How does a helical binder grip a surface made largely of loops, where prolines and other small nonpolar patches alternate with exposed backbone and polar side chains? It must cover the greasy spots while supplying partners for the polar groups it shields from water. That is the problem posed by this site on an MPT63-like domain-containing protein from Mycobacterium. All structures and binding changes here are a computer model's predictions, not laboratory observations.

Target sequence: MKFTKTAVKTAIGAAGIAAAAAFTAAPAIAIPSIQQFGTSAPIVSGPLVTAYTVHNLEPTDMTIPGYTPQGQLWQAEVTAVANSGTVTPLVSSFNARTPTGQNYRVVNNVPAPAGINPAPIPQGEQTNGKIFFDVTGAPPNGVVYNDGVQDVLIWTNNA

Starting binder, a 65-residue miniprotein: DDDDDDEDVKIILQEILNILQKIIYKMYKKAVDDDGGGNDKEKKMYWSQYNMLQEMQKKLQRLLQ

This is the structural model for those sequences.
Amino acid sequence: MKFTKTAVKTAIGAAGIAAAAAFTAAPAIAIPSIQQFGTSAPIVSGPLVTAYTVHNLEPTDMTIPGYTPQGQLWQAEVTAVANSGTVTPLVSSFNARTPTGQNYRVVNNVPAPAGINPAPIPQGEQTNGKIFFDVTGAPPNGVVYNDGVQDVLIWTNNA
Amino acid sequence: DDDDDDEDVKIILQEILNILQKIIYKMYKKAVDDDGGGNDKEKKMYWSQYNMLQEMQKKLQRLLQ
Repeated sequence: MKFTKTAVKTAIGAAGIAAAAAFTAAPAIAIPSIQQFGTSAPIVSGPLVTAYTVHNLEPTDMTIPGYTPQGQLWQAEVTAVANSGTVTPLVSSFNARTPTGQNYRVVNNVPAPAGINPAPIPQGEQTNGKIFFDVTGAPPNGVVYNDGVQDVLIWTNNA
Repeated sequence: DDDDDDEDVKIILQEILNILQKIIYKMYKKAVDDDGGGNDKEKKMYWSQYNMLQEMQKKLQRLLQ
């Protein structure tokens, strides 16, 4: 199937046309950046640069109104900085990870107490807040930013 | 005229991403706004839309890498 750049330009307002350009994505082979908790690491998307810091990962006694945990809730404090452009913290990309590779997705279907605000961040500004994980199995030792295809950033303590 | 330029496509994708970010925040605000409301079905709809749009944001950000 052939897609022309002219058709993309003339199809103003159609999100489906933007999706068609997805076929030009670079190869997906990448090694995640691994850093200690408290270290800032960037996500680059063209002219946009969001710098994330995951400060910690720990069990919590907090309750989330409207959410019944299946296991033990864990929390992480996250800072997002708009290093370049106006950026939105992409909360759904965060997972808690065990040493054996099990993932726990962020709780993202109820209001999180003291939760990170997903409002767009103007360039040079930042936001911080909590994200939560429902840990139903082995304790996690890291937080992963996954772009939907691959791990990009990992925060962990190496003991 | 540089209609074949991949940079033009990235500029358009960036504009779509900017609009998407605003829509995502609007869905989030609707999902959290009514803490006294009884319309559980409507809140679930906004959370579903919010999560779906965040998945779209992931894809757009990958295309812009």

The binder meets the target with two helices. The first runs past the target's P47, L48, T88 and P118 to P120, while the second faces its L90, S92, N108 to P111 and D147. Every swap is in the binder, and each design is built on and compared with the best design so far.

## Design 1: R62F+L64E

R62F+L64E is predicted to diminish binding sharply. In the second helix, R62 had formed a salt bridge with the target's D147, and L64 had rested against the target's S45 and hydrogen-bonded to G46 through its backbone. The model now finds no reliable placement for the binder. Phenylalanine cannot pair with a carboxylate, and glutamate brings charge to a packing position, so either could be responsible.

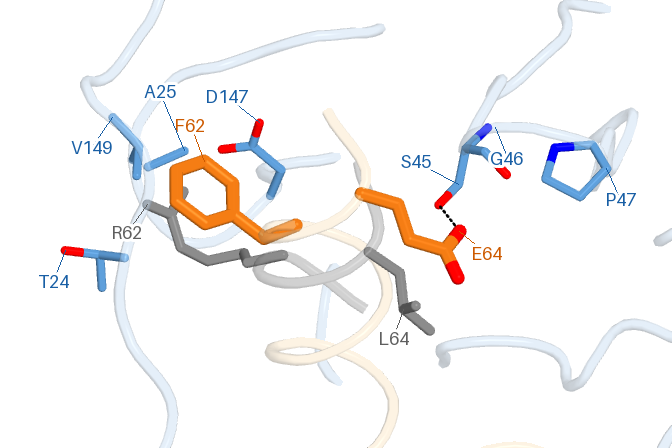
R62F+L64E near the target's S45, G46, D147 and V149, with old side chains gray, new ones orange and target residues blue. In every panel, a dashed line is a polar contact in that particular model; some don't hold up in repeat predictions, and the text doesn't count them.

## Design 2: D2N+E42K

D2N+E42K outperforms the starting binder in silico. D2, in a loop, only grazed the target's K9, and E42, in the second helix, had no lasting contact. Neither replacement holds on to the target, but the binder shifts and its Q21 gains contact with the target's V87. Making this acidic binder less negative may help, though the contacts offer no direct explanation. Both swaps are carried forward.

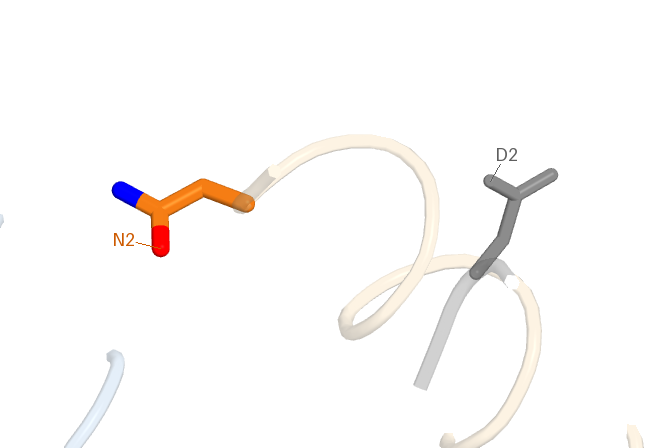
D2N, with the old binder laid onto the new pose and no target residue near enough to draw.

## Design 3: I16M+Q21V

With I16M+Q21V, the modelled interface deteriorates badly, and no convincing pose remains. Both sit in the first helix. I16 had no steady partner on the target, whereas Q21 hydrogen-bonded to the target's T88 and the backbone of T86. Valine's side chain cannot make such bonds, which makes it the likelier cause, although I16M could disturb the binder's fold.

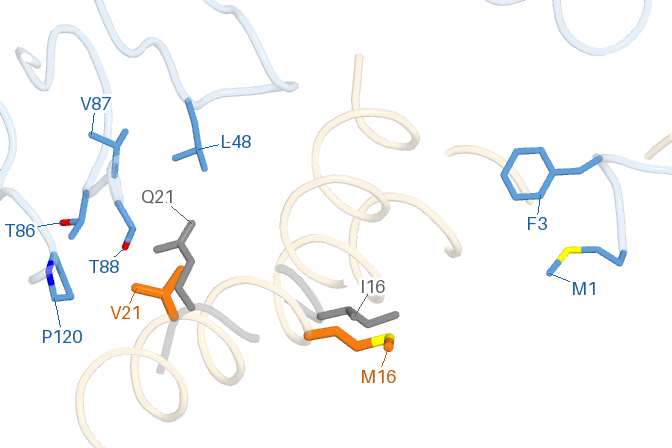
I16M+Q21V, with target residues including L48, T86, V87 and T88.

## Design 4: Q14S

Q14S comes out ahead in the prediction. In the first helix, glutamine lay against the target's P47 and L48, while serine touches only P47. The binder repositions, and its Q21 gains a hydrogen bond to the backbone of the target's T88. A smaller side chain may let the helix settle more favorably. The best design so far now carries D2N+E42K+Q14S.

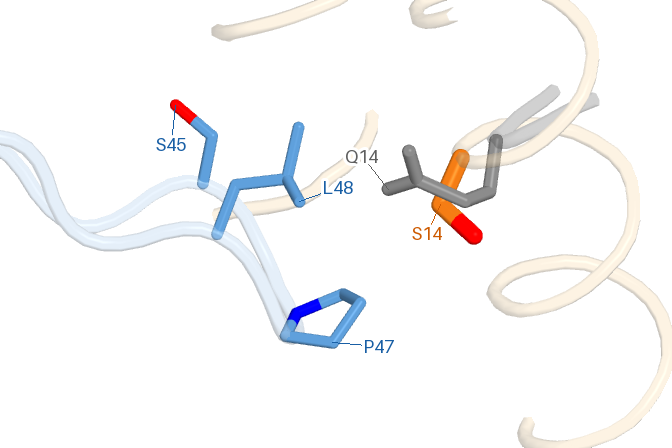
Q14S beside the target's S45, P47 and L48.

## Design 5: Y50F

Y50F underperforms by a wide margin in silico. This second-helix tyrosine only brushed the target's N108 and P118, and phenylalanine sits more firmly against P118. The pose moves, however. New hydrogen bonds form along the second helix, while the binder's S14 leaves the target's P47 and Q21 loses its bond to the T88 backbone. Removing the hydroxyl may favor local packing at the first helix's expense.

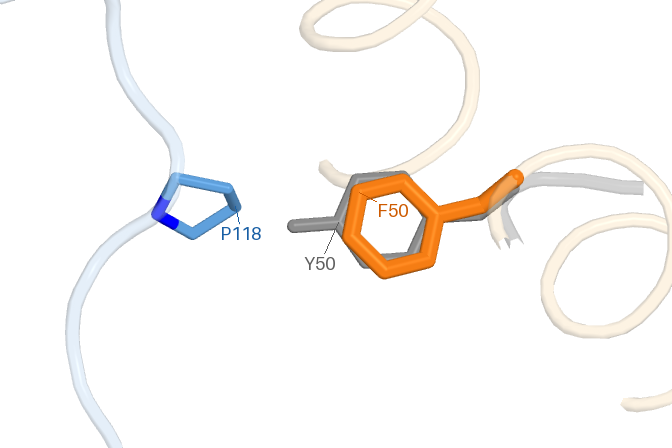
Y50F by the target's P118, with the old binder laid onto the new pose.

## Design 6: R62H

R62H is predicted to diminish binding. Histidine still touches the target's D147 and V149, but a hydrogen bond to D147 replaces the salt bridge. Shorter and mostly uncharged at neutral pH, histidine is probably a poorer match for aspartate than arginine is.

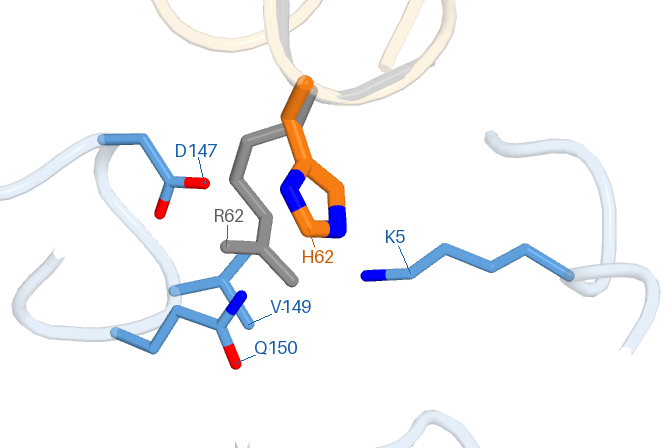
R62H near the target's D147, V149 and Q150, with the old binder laid onto the new pose.

## Design 7: E7R+Y50F

E7R+Y50F falls far behind in the prediction. Position 7, in the first helix, has no stable target contact with either side chain. F50 again leans on the target's P118, and the binder's Q21 again loses V87 and the T88 backbone. Y50F alone brings a large setback, so it could account for this one.

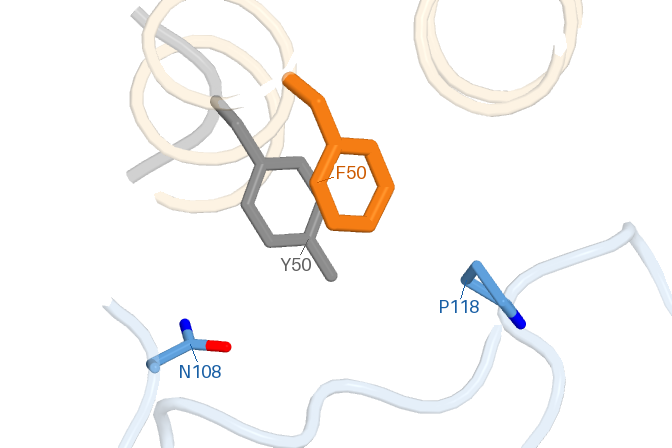
Y50F with the target's N108 and P118.

## Design 8: K10L+S14Q

The modelled interface deteriorates greatly with K10L+S14Q. Position 10, in the first helix, stays clear of the target. The restored glutamine at 14 contacts the target's L48 instead of P47, and the binder shifts. Despite new contacts elsewhere, its L17 loses L48 and its Q21 loses the bond to the T86 backbone. This fits the earlier preference for serine, though K10L may contribute.

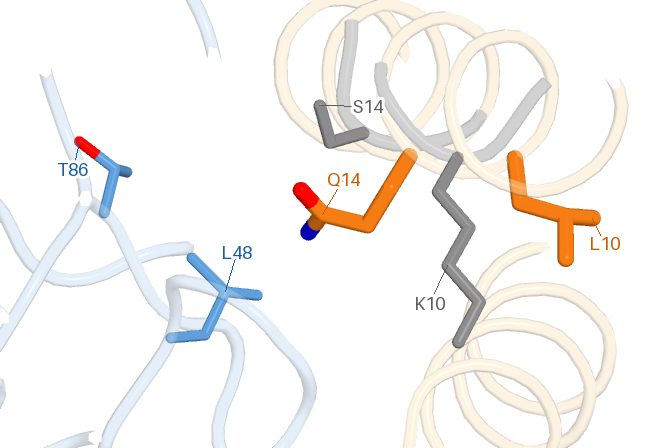
K10L+S14Q with the target's L48 and T86, the old binder laid onto the new pose.

## Design 9: Q57L

Q57L underperforms the best design so far in silico. Leucine keeps this second-helix position's contact with the target's L90 and adds T88, seemingly a good hydrophobic match. Yet the binder's Q54 trades its contact with the target's S92 and its hydrogen bond to N108 for a bond to the P89 backbone, and S14 loses P47. The extra packing may not repay these disturbances.

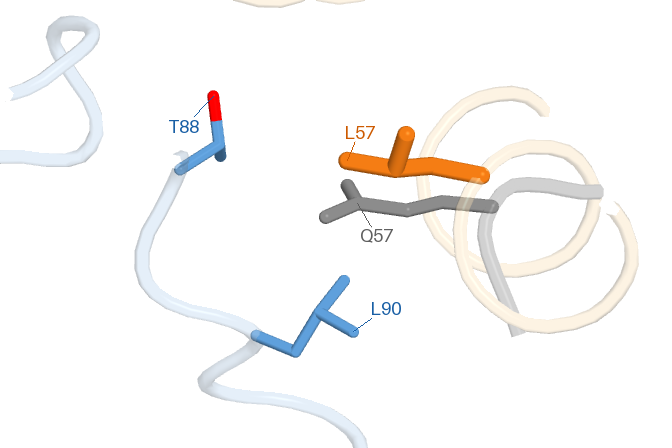
Q57L against the target's T88 and L90.

## Design 10: V32W

V32W is predicted to diminish binding severely. Valine, in the first helix, rested on the target's P111, and with tryptophan the model cannot place the binder with confidence. Aromatic rings often suit proline, but this one is probably too bulky for the space.

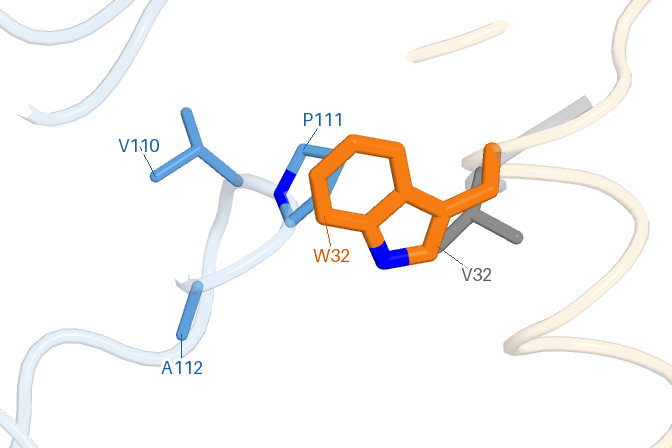
V32W laid onto the earlier design's pose, near the target's V110, P111 and A112.

## Design 11: E7R+R62H

E7R+R62H comes out behind in the prediction. Position 7 again makes no lasting contact. H62 touches the target's V149 and hydrogen-bonds to D147 without the salt bridge. The result resembles that of R62H alone, suggesting that a distant positive charge cannot replace one paired directly with the aspartate.

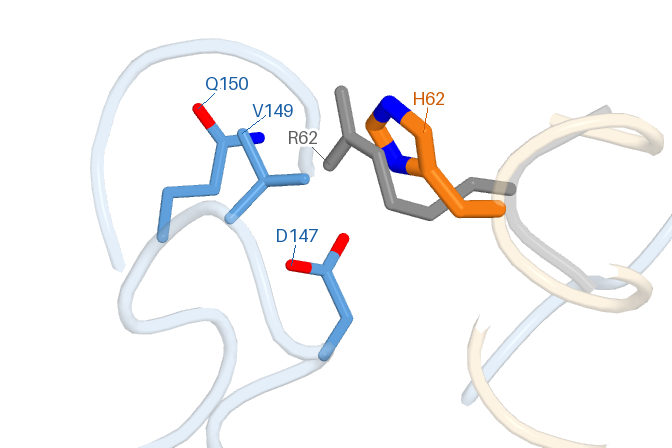
R62H with the target's D147, V149 and Q150.

## Design 12: Y28V

Y28V markedly underperforms in silico. The first-helix tyrosine lay against the target's P118, but valine makes no steady contact. The binder moves, bringing its W47 and Y50 onto P118, while its S14 and L17 lose the target's P47 and L48. The large ring seems to help position the whole first helix.

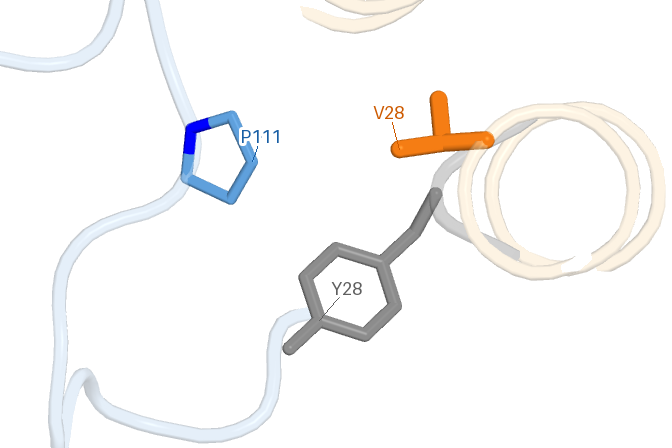
Y28V near the target's P111, with the old binder laid onto the new pose.

## Design 13: D6I+Q21L

For D6I+Q21L, the prediction is greatly diminished binding. Position 6, in the first helix, does not engage the target before or after. L21 touches the target's T88 and P120 but cannot reproduce glutamine's hydrogen bonds to the T86 and T88 backbone. The pose shifts, and the binder's N18 bonds to those threonines instead, while S14, L17 and Y25 lose contacts. Losing the glutamine is the likelier cause, though it is not isolated.

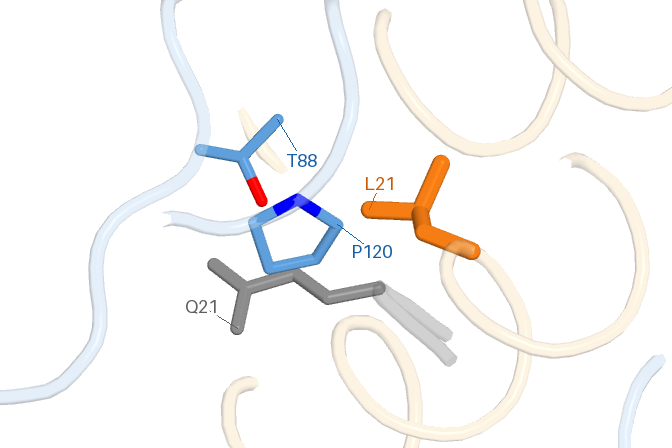
Q21L with the target's T88 and P120, the old binder laid onto the new pose.

## Design 14: Q21E+R62K

Q21E+R62K lands far behind in the prediction, with no dependable pose. Both swaps look conservative. However, glutamate lacks the hydrogen-bond donor that Q21 can offer the backbone of the target's T86 and T88. Lysine keeps the charge that R62 presented to the target's D147, but has less reach and different geometry. Their effects cannot be separated here.

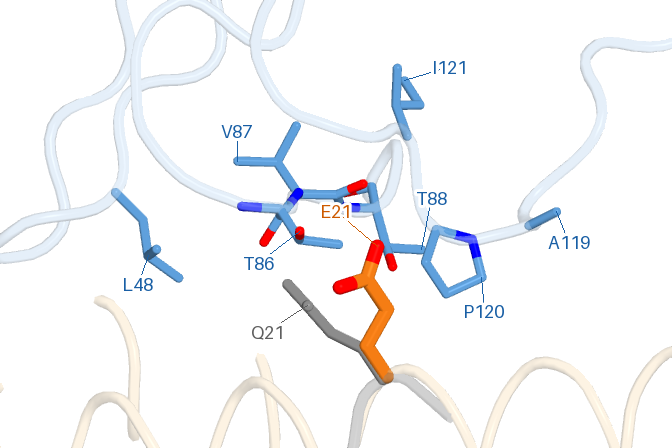
Q21E laid onto the earlier design's pose, near the target's T86, V87, T88 and P120.

## Design 15: V32L

With V32L, the modelled interface deteriorates. Leucine preserves the contact with the target's P111, and the binder's Y50 gains P118, but its W47 loses a hydrogen bond to the backbone of the target's N109. Together with the larger penalty for tryptophan, this suggests that position 32 has little room to spare.

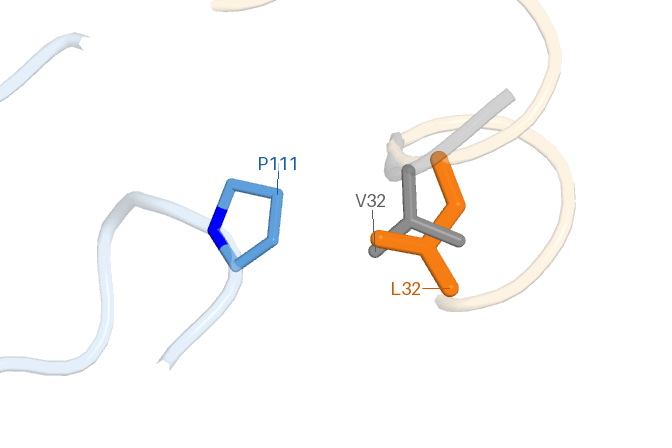
V32L against the target's P111.

## Design 16: Y25M+Y28L

Y25M+Y28L is predicted to diminish binding drastically, leaving the binder's position uncertain. In the first helix, Y25 had covered the target's P118, A119 and P120, with Y28 also on P118. The replacements are hydrophobic but lack flat aromatic faces, which probably suit these prolines better. Neither swap can be blamed alone.

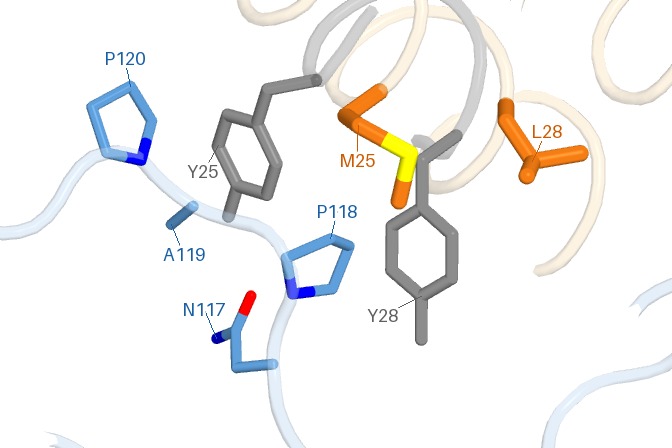
Y25M+Y28L laid onto the earlier design's pose, beside the target's N117, P118, A119 and P120.

## What this target wants

The best design overall is design 4, carrying D2N+E42K+Q14S, and it far outperforms the starting binder in silico, with a confidently modelled interface.

Final sequence: DNDDDDEDVKIILSEILNILQKIIYKMYKKAVDDDGGGNDKKKKMYWSQYNMLQEMQKKLQRLLQ

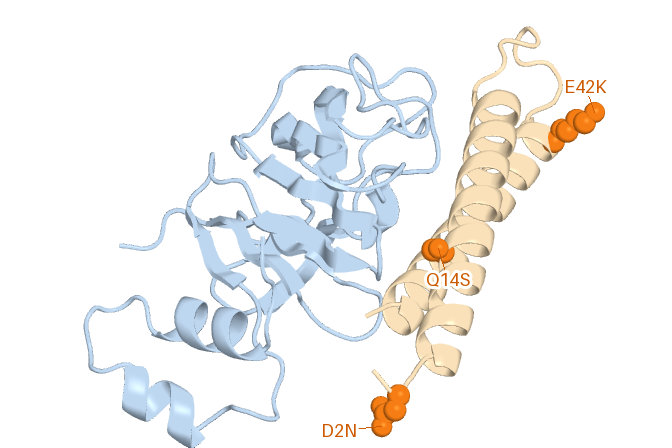
The final complex, with the target pale blue, the binder pale orange and side chains that differ from the start as orange spheres.

On the binder's first helix, the predictions favor a small serine at 14 beside the target's P47, tyrosines at 25 and 28 over its P118 to P120 loop, and a compact valine at 32 against its P111. They also point to a neutral amide at 21 for the T86 and T88 backbone, although Q21 is only ever swapped alongside another residue.

On the second helix, they favor tyrosine over phenylalanine at 50, glutamine over leucine at 57, and arginine at 62 paired with the target's D147. The binder's W47, N51, Q54 and K58 supply packing and hydrogen bonds around the target's L90, S92 and N108 to P111, and its E55 pairs with R105, but these positions remain untested. Reducing negative charge away from the interface may also help.

The predictions argue against adding bulk at 32, replacing the aromatic rings, or trading well-placed polar groups for hydrophobic contact. On this surface, a swap that gains a contact locally often costs others elsewhere on the binder.